Student: Which surface does this nanobody cover on its target, a bacterial DUF370 domain-containing protein?

Target: MPRLVHVGLRNYIPAERVLSCESAGQAWVQRLVRAARRGETGATVLDLTAGRRTRGVLFLDTGHIALVALSPQTIGSRLTAARR

Starting nanobody: QVQLVESGGGLVQAGGSLRLSCAASGFTSSIMFMAWFRRAPGKEREFVAAIEVSDGSRYYADSVKGRFTISRDHAKNTVSLQMNSLRPEDTAVYYCAAIQLVTTSSGRTLVVFYWGQGTRVTVSA

Backbone model:
């Protein structure tokens, strides 16, 4: 049974789908998200912030780049707990 | 098959320098970034530096700006990290990474991270 990770608001993602979680404050991550929004990468941006400040960016094995309002530290702790 | 092999790690005194190298093979032309990350004992993996393949733009974590320089040799398909003014808190296993855009048979494009095995850097007081 897949373990779900709460990623803010009412959003849950299976932990095994998350390839990486990065801070949105990193300039290289911002460049990657901008490229995806412009159609330059082929990956799809999935905004899960509901307009709140983006803190975390999740790279999924589904081809989505998920933007979340939770810190990478919070997401990382939940991923670790879900993968036990 | 993508392969990343790091080298150049070792023991150095604080204030010293090291140059890490990463030899890459099996890459396609769709690589977006080559990067260095590190993992210190008891800590999560953190970003150090990246270079965007298409235009050579460089990105650094605040903790290393002015001390570390990332560079890429197009001819040898290598990425390097020059680490100057090293501090004990720079002690970590350093990982080379490639951030690749991979298009599946269904037309979906994934952002895939490839990782090297790591090279240990120890900075003594």
């Amino acid at each position: 049974m897949p373990r779900l990770v709460h990623v803010g608001l009412r959003n849950y993602i299976p932990a095994e789908r998350v390839l990486s979680c990065e801070s949105a404050g990193q300039a290289w991550v911002q460049r990657l998200v901008r490229a995806a929004r412009r159609g330059e990468t082929g990956a799809t941006v999935l905004d899960l912030t509901a307009g709140r400040r983006t803190r975390g960016v999740l790279f999924l094995d589904t081809g989505h780049i998920a933007l979340v309002a939770l810190s990478p530290q919070t997401i990382g702790s939940r991923l670790t707990a879900a993968r036990r | 098959q993508v392969q990343l092999v790091e080298s150049g790690g070792g023991l150095v005194q604080a204030g010293g320098s090291l140059r890490l190298s990463c030899a890459a093979s099996g890459f396609t032309s769709s690589i977006m970034f080559m990067a260095w990350f590190r993992r210190a004992p008891g800590k999560e993996r953190e970003f150090v530096a990246a270079i965007e393949v298409s235009d050579g733009s460089r990105y650094y974590a605040d903790s290393v700006k002015g001390r570390f320089t990332i560079s890429r040799d197009h001819a040898k398909n290598t990425v390097s990290l020059q680490m100057n003014s090293l501090r004990p808190e720079d002690t970590a296993v350093y990982y080379c990474a490639a951030i690749q855009l991979v298009t599946t048979s269904s037309g979906r494009t994934l952002v895939v991270f490839y990782w090297g095995q790591g090279t240990r850097v120890t900075v003594s007081a």

Tutor: It covers a helix bearing target W28, R31 and L32, nearby strands including F59 and I65, and adjoining loops. The binder's CDR1, CDR2 and framework meet the helix, while CDR3 also reaches the strands and loops. Numbering is sequential along each chain, not by antibody convention. All structures and outcomes here are computed predictions, so real binding may differ.

Student: Binder Q100, in CDR3, has no steady target contact. What does Q100S do?

Tutor: Predicted binding is much stronger, and this variant becomes the baseline. Serine makes no steady contact either, but binder F37 now meets target E22, and binder V111 meets target L32. A smaller side chain may let the loop settle better.

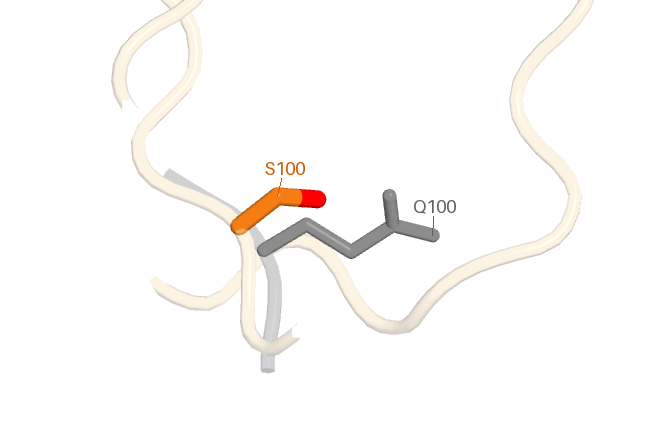
Q100S, with the old side chain gray and the new orange; target residues, blue in other close-ups, are too distant to appear. Each close-up shows one of several predicted models, with close polar atoms joined by dashes; a bond that most other predictions lack is treated as absent in the text.

Student: And A50I/Y59D/I99V/V112Y? Binder A50, Y59 and I99 touch target W28, the tyrosine also touches target A27 and R31, and binder V112 grazes target L19.

Tutor: The predicted effect is strongly negative. The binder cannot be placed reliably, so new contacts are unknown. Disturbed packing around target W28 is plausible, though no single change can be blamed.

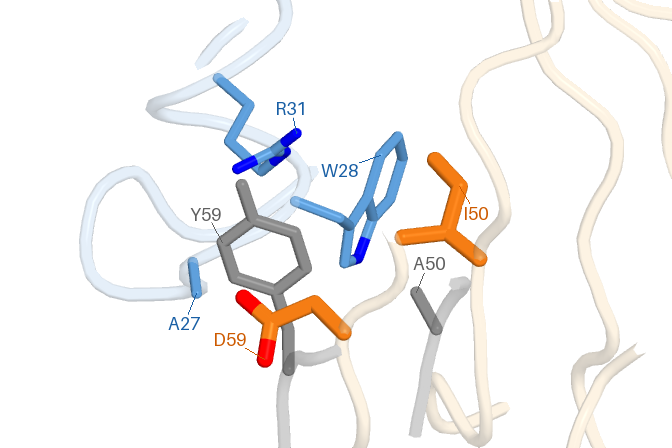
Y59D and A50I beside target A27, W28 and R31.

Student: In M32L/R58T/S100L/T103P, only the methionine starts with a contact, against target L32. What happens?

Tutor: This variant is predicted to bind much more weakly. Binder L32 only brushes target L32, which also loses binder V111. Poorer helix packing or renewed bulk at binder position 100 could be responsible.

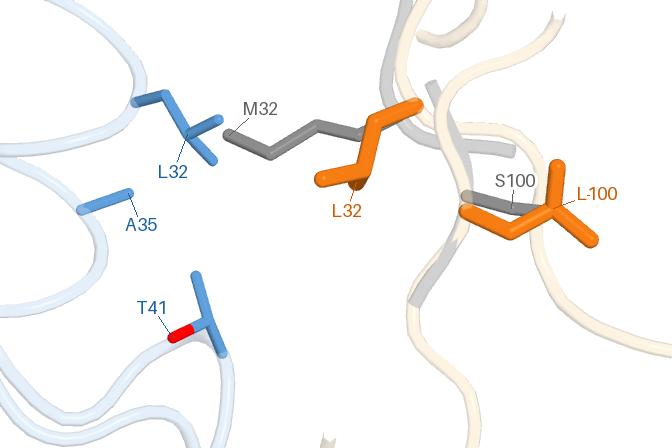
M32L and S100L with target L32, A35 and T41.

Student: What about S29F/T103P, where neither old residue steadily touches the target?

Tutor: The pair is expected to help and joins the baseline. Neither new residue makes steady contact, but binder T109 gains packing against target T41 and a backbone hydrogen bond with target G42, while binder R108 leaves target T62. The benefit may come indirectly through loop shape.

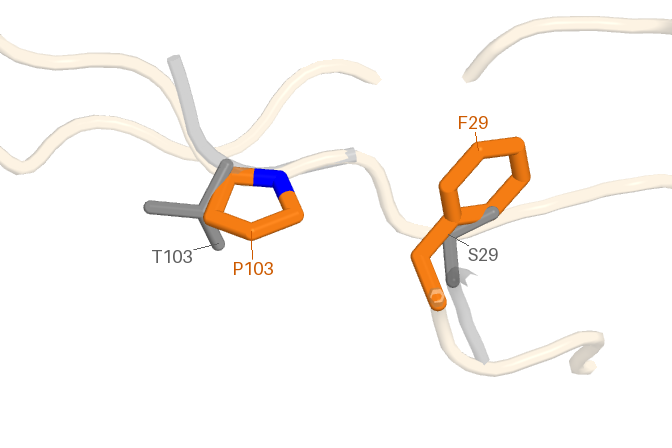
S29F and T103P, with no target residue nearby.

Student: Binder R108 now hydrogen-bonds to target H64, while binder P103 has no steady partner. How does P103T/R108G fare?

Tutor: Predicted binding is weaker. Neither replacement holds a contact, and the backbone bond to target G42 disappears. The loop may be less well anchored.

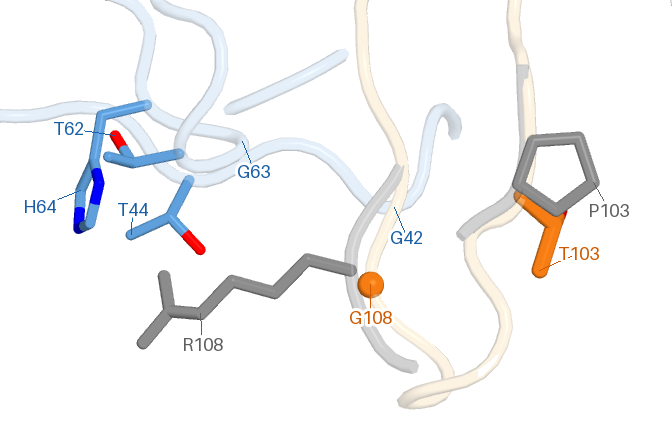
R108G and P103T with target G42, T44 and H64.

Student: What of E52S/R108Y, replacing that arginine and binder E52, which forms a salt bridge with target R31?

Tutor: It is expected to hurt considerably. Serine scarcely reaches target R31, while tyrosine lies against target T62 and G63. Binder D55 picks up a salt bridge to target R31, and binder Y59 trades packing there for a hydrogen bond. These apparently cannot replace the original interactions.

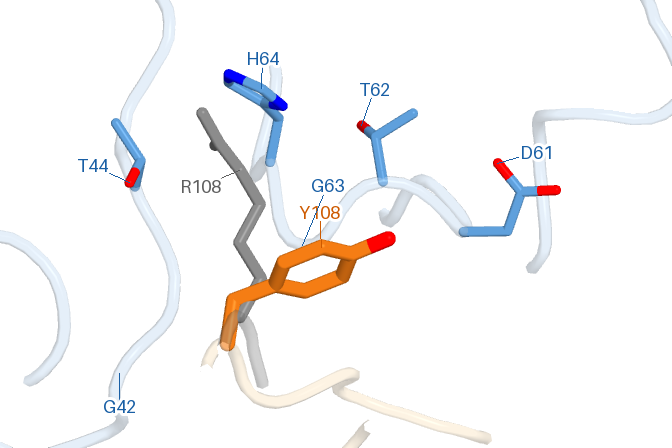
R108Y near target T62, G63 and H64.

Student: Binder M32 rests against target L32. What does M32Y alone do?

Tutor: Predicted binding is far weaker. Tyrosine keeps that contact and adds a hydrogen bond to target R31, so the contacts do not explain the loss. Perhaps a rigid ring fits this helix less comfortably than flexible methionine.

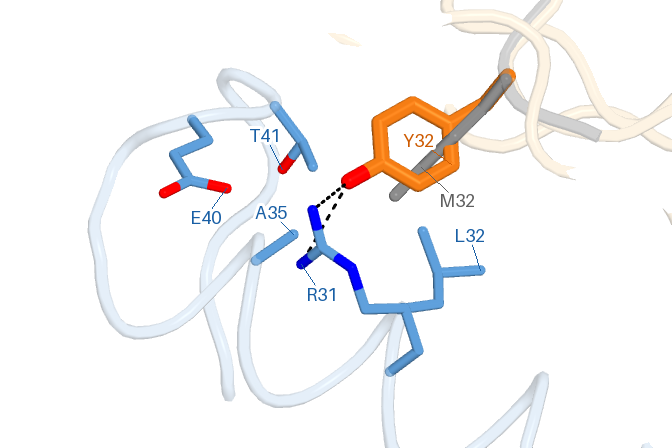
M32Y beside target R31, L32 and A35.

Student: Consider Y59F/R108F/T109I/F113N. In order, the old residues touch the target's helix, its H64, its T41 and G42, and its S20, E22, W28 and F59.

Tutor: The predicted effect is strongly negative, and no dependable binding arrangement emerges. Replacing binder F113 with a small polar residue may strip away hydrophobic packing, although the other changes could contribute.

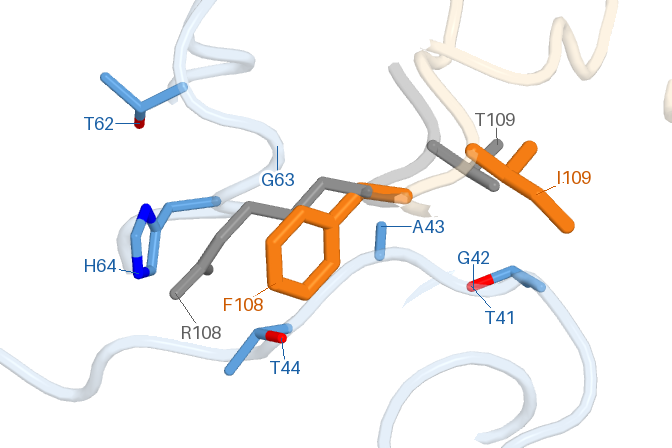
T109I and R108F overlaid on the earlier pose, near target T41, G42 and H64.

Student: What about R108G by itself, at the residue bonded to target H64?

Tutor: The variant is predicted to bind more weakly. Glycine makes no steady contact, suggesting that arginine's hydrogen bond is useful in this particular loop and pose.

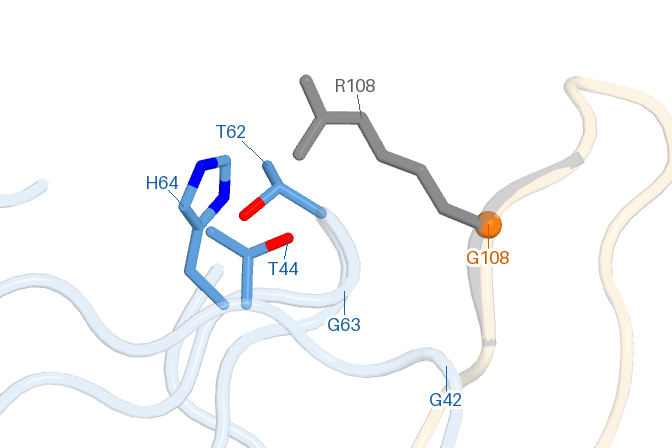
R108G with target T62, G63 and H64.

Student: Binder R58 lacks a steady target contact. Does R58T matter?

Tutor: Predicted binding is essentially unchanged, so the baseline stays. Threonine also lacks a partner, which may explain the tolerance, though binder T109 loses its packing against target T41.

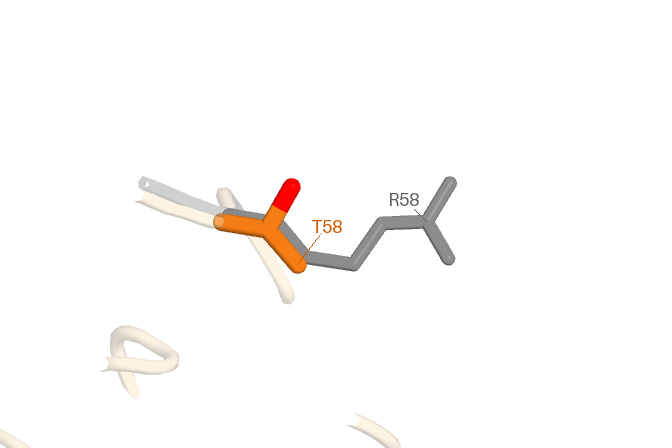
R58T, with no target residue within view.

Student: And I99V/L101F/R108N/L110V? The old residues contact target W28, T41, H64 and D61, respectively.

Tutor: Together they are expected to hurt greatly. The binder shifts, and its F101 touches target L32, A35, A36, T41 and A43. Binder V110 meets target G63, but binder V99 only grazes target L32 and the asparagine has no steady partner. Binder A50 leaves target W28, and binder R45 loses a salt bridge to target E22. The new contacts seemingly fail to repay those losses.

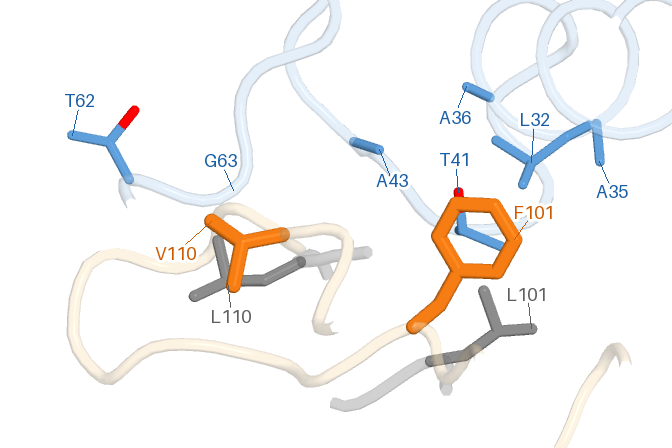
L101F and L110V near target L32, A35 and G63, with the old binder overlaid on the new pose.

Student: Binder F33 lies against target W28 and R31. What follows from F33N?

Tutor: Predicted binding is much weaker, with no reliable placement of the binder. Asparagine probably cannot replace the broad nonpolar face that phenylalanine offers the tryptophan.

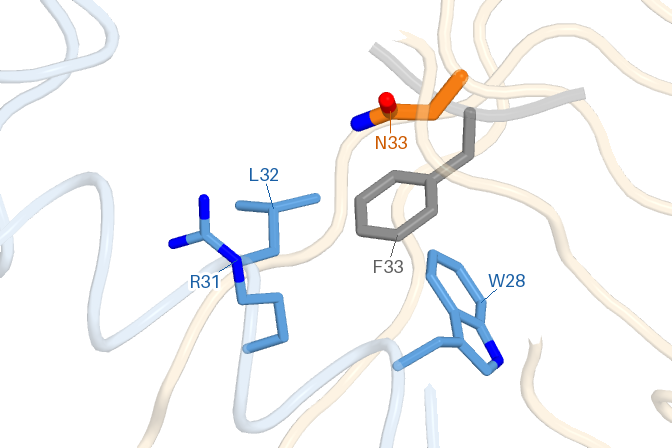
F33N overlaid on the earlier pose, beside target W28, R31 and L32.

Student: How about I99L/T109S? Binder I99 touches target W28, and binder T109 touches target T41 and G42.

Tutor: The predicted effect is large and negative. Leucine still meets target W28, and serine keeps the backbone bond to target G42 but loses target T41. Binder F113 also leaves target E22. These modest differences hardly explain the size; losing branching next to the backbone might alter the loop's preferred shape.

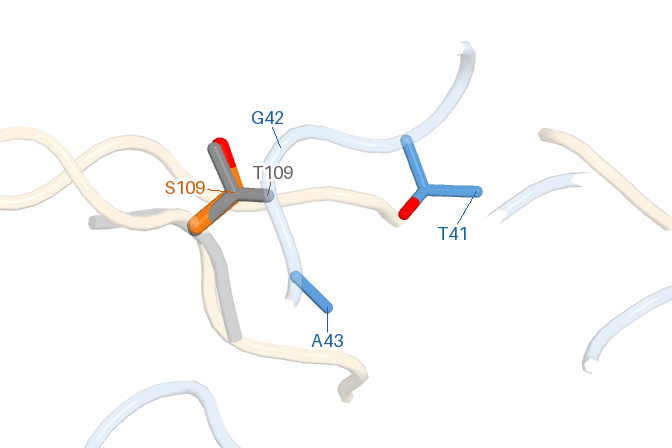
T109S beside target T41, G42 and A43.

Student: In S105A/S106Q/R108G/V112R, the serines have no steady contacts, the arginine bonds to target H64, and the valine grazes target L19. What is the result?

Tutor: This variant is predicted to bind more tightly and becomes the baseline. Of the new residues, only glycine even brushes the target, at T44. The binder shifts, bringing its M32 against target R31 and A35 and its E44 against target G76, while some contacts go, including binder A50 with target W28. Since R108G alone is expected to hurt, its companions probably favor an arrangement that no longer needs that arginine.

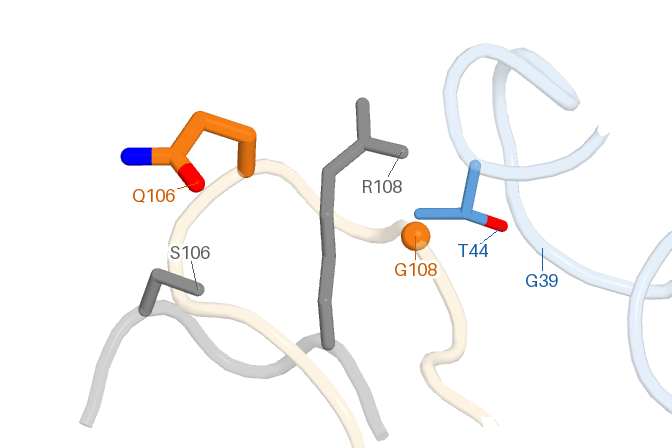
R108G and S106Q near target G39 and T44, with the old binder overlaid on the new pose.

Student: With binder M32 now spanning target R31, L32 and A35, what does M32L do?

Tutor: The predicted effect is negative. Leucine only skims target L32 and A35, and binder L110 loses its packing against target T44 and H64. Methionine's longer, unbranched chain seems to follow the helix better.

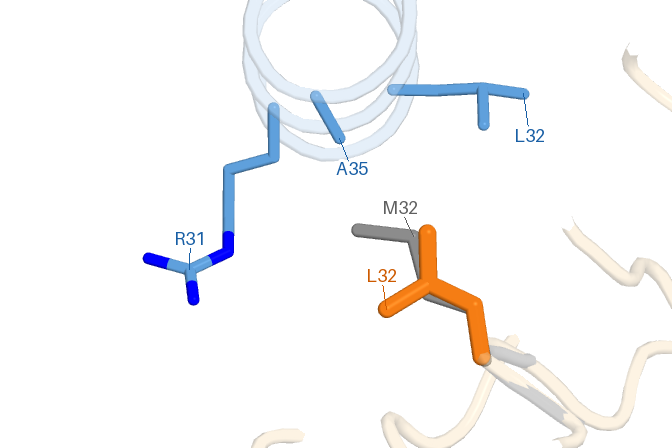
M32L beside target R31, L32 and A35.

Student: And I99V/G107H/L110Q/F113I? In order, the old residues meet the target's L32, its E40 backbone, its T44, G63 and H64, and its L19 and F59.

Tutor: Predicted binding is weaker. Valine keeps target L32, and isoleucine touches target F59 and bonds through its backbone to target G63. However, histidine loses the backbone bond to target E40, glutamine makes only glancing contacts, and binder E44 loses its hydrogen bonds to target T80. Any of these losses could contribute.

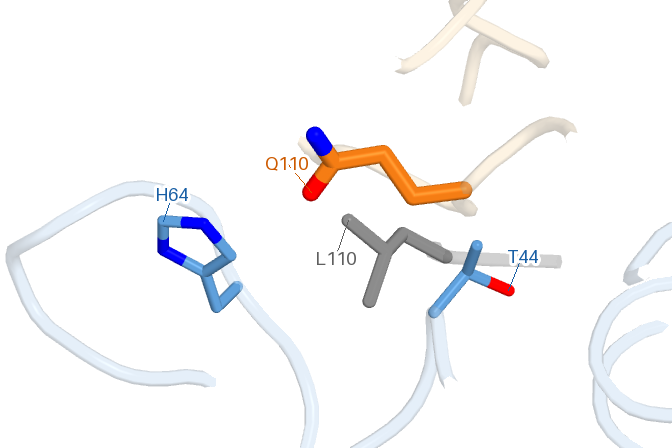
L110Q near target T44 and H64, with the old binder overlaid on the new pose.

Student: Which design comes out best overall?

Tutor: The one carrying S29F/Q100S/T103P/S105A/S106Q/R108G/V112R, which has a confidently modelled interface and much stronger predicted binding than the start: QVQLVESGGGLVQAGGSLRLSCAASGFTFSIMFMAWFRRAPGKEREFVAAIEVSDGSRYYADSVKGRFTISRDHAKNTVSLQMNSLRPEDTAVYYCAAISLVPTAQGGTLVRFYWGQGTRVTVSA

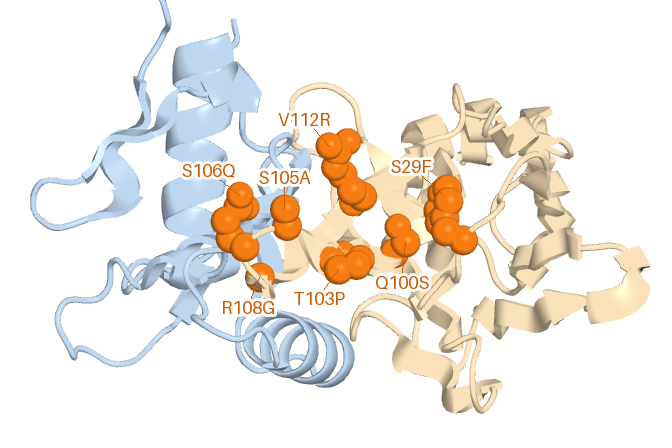
The final complex, target pale blue and binder pale orange, with side chains that differ from the start as orange spheres.

Student: What does this target want from a binder?

Tutor: The predictions favor aromatic binder residues F33, F37, F47 and Y59 around target W28, with flexible M32 and nonpolar I99 and V111 against target L32. Acidic binder E52 and E44 pair with target R31 and R83, respectively. Hydrophobic binder L110 and F113 cover the strands, while binder G107, T109 and V111 supply backbone hydrogen bonds.

They also favor a small serine at binder position 100, and the retained changes all appear to act indirectly. They disfavor leucine or tyrosine at binder position 32, asparagine at 33, and glycine at 108 without its accompanying changes. Combinations that disturb the packing around target W28 and R31 are best avoided, even when they add contacts elsewhere.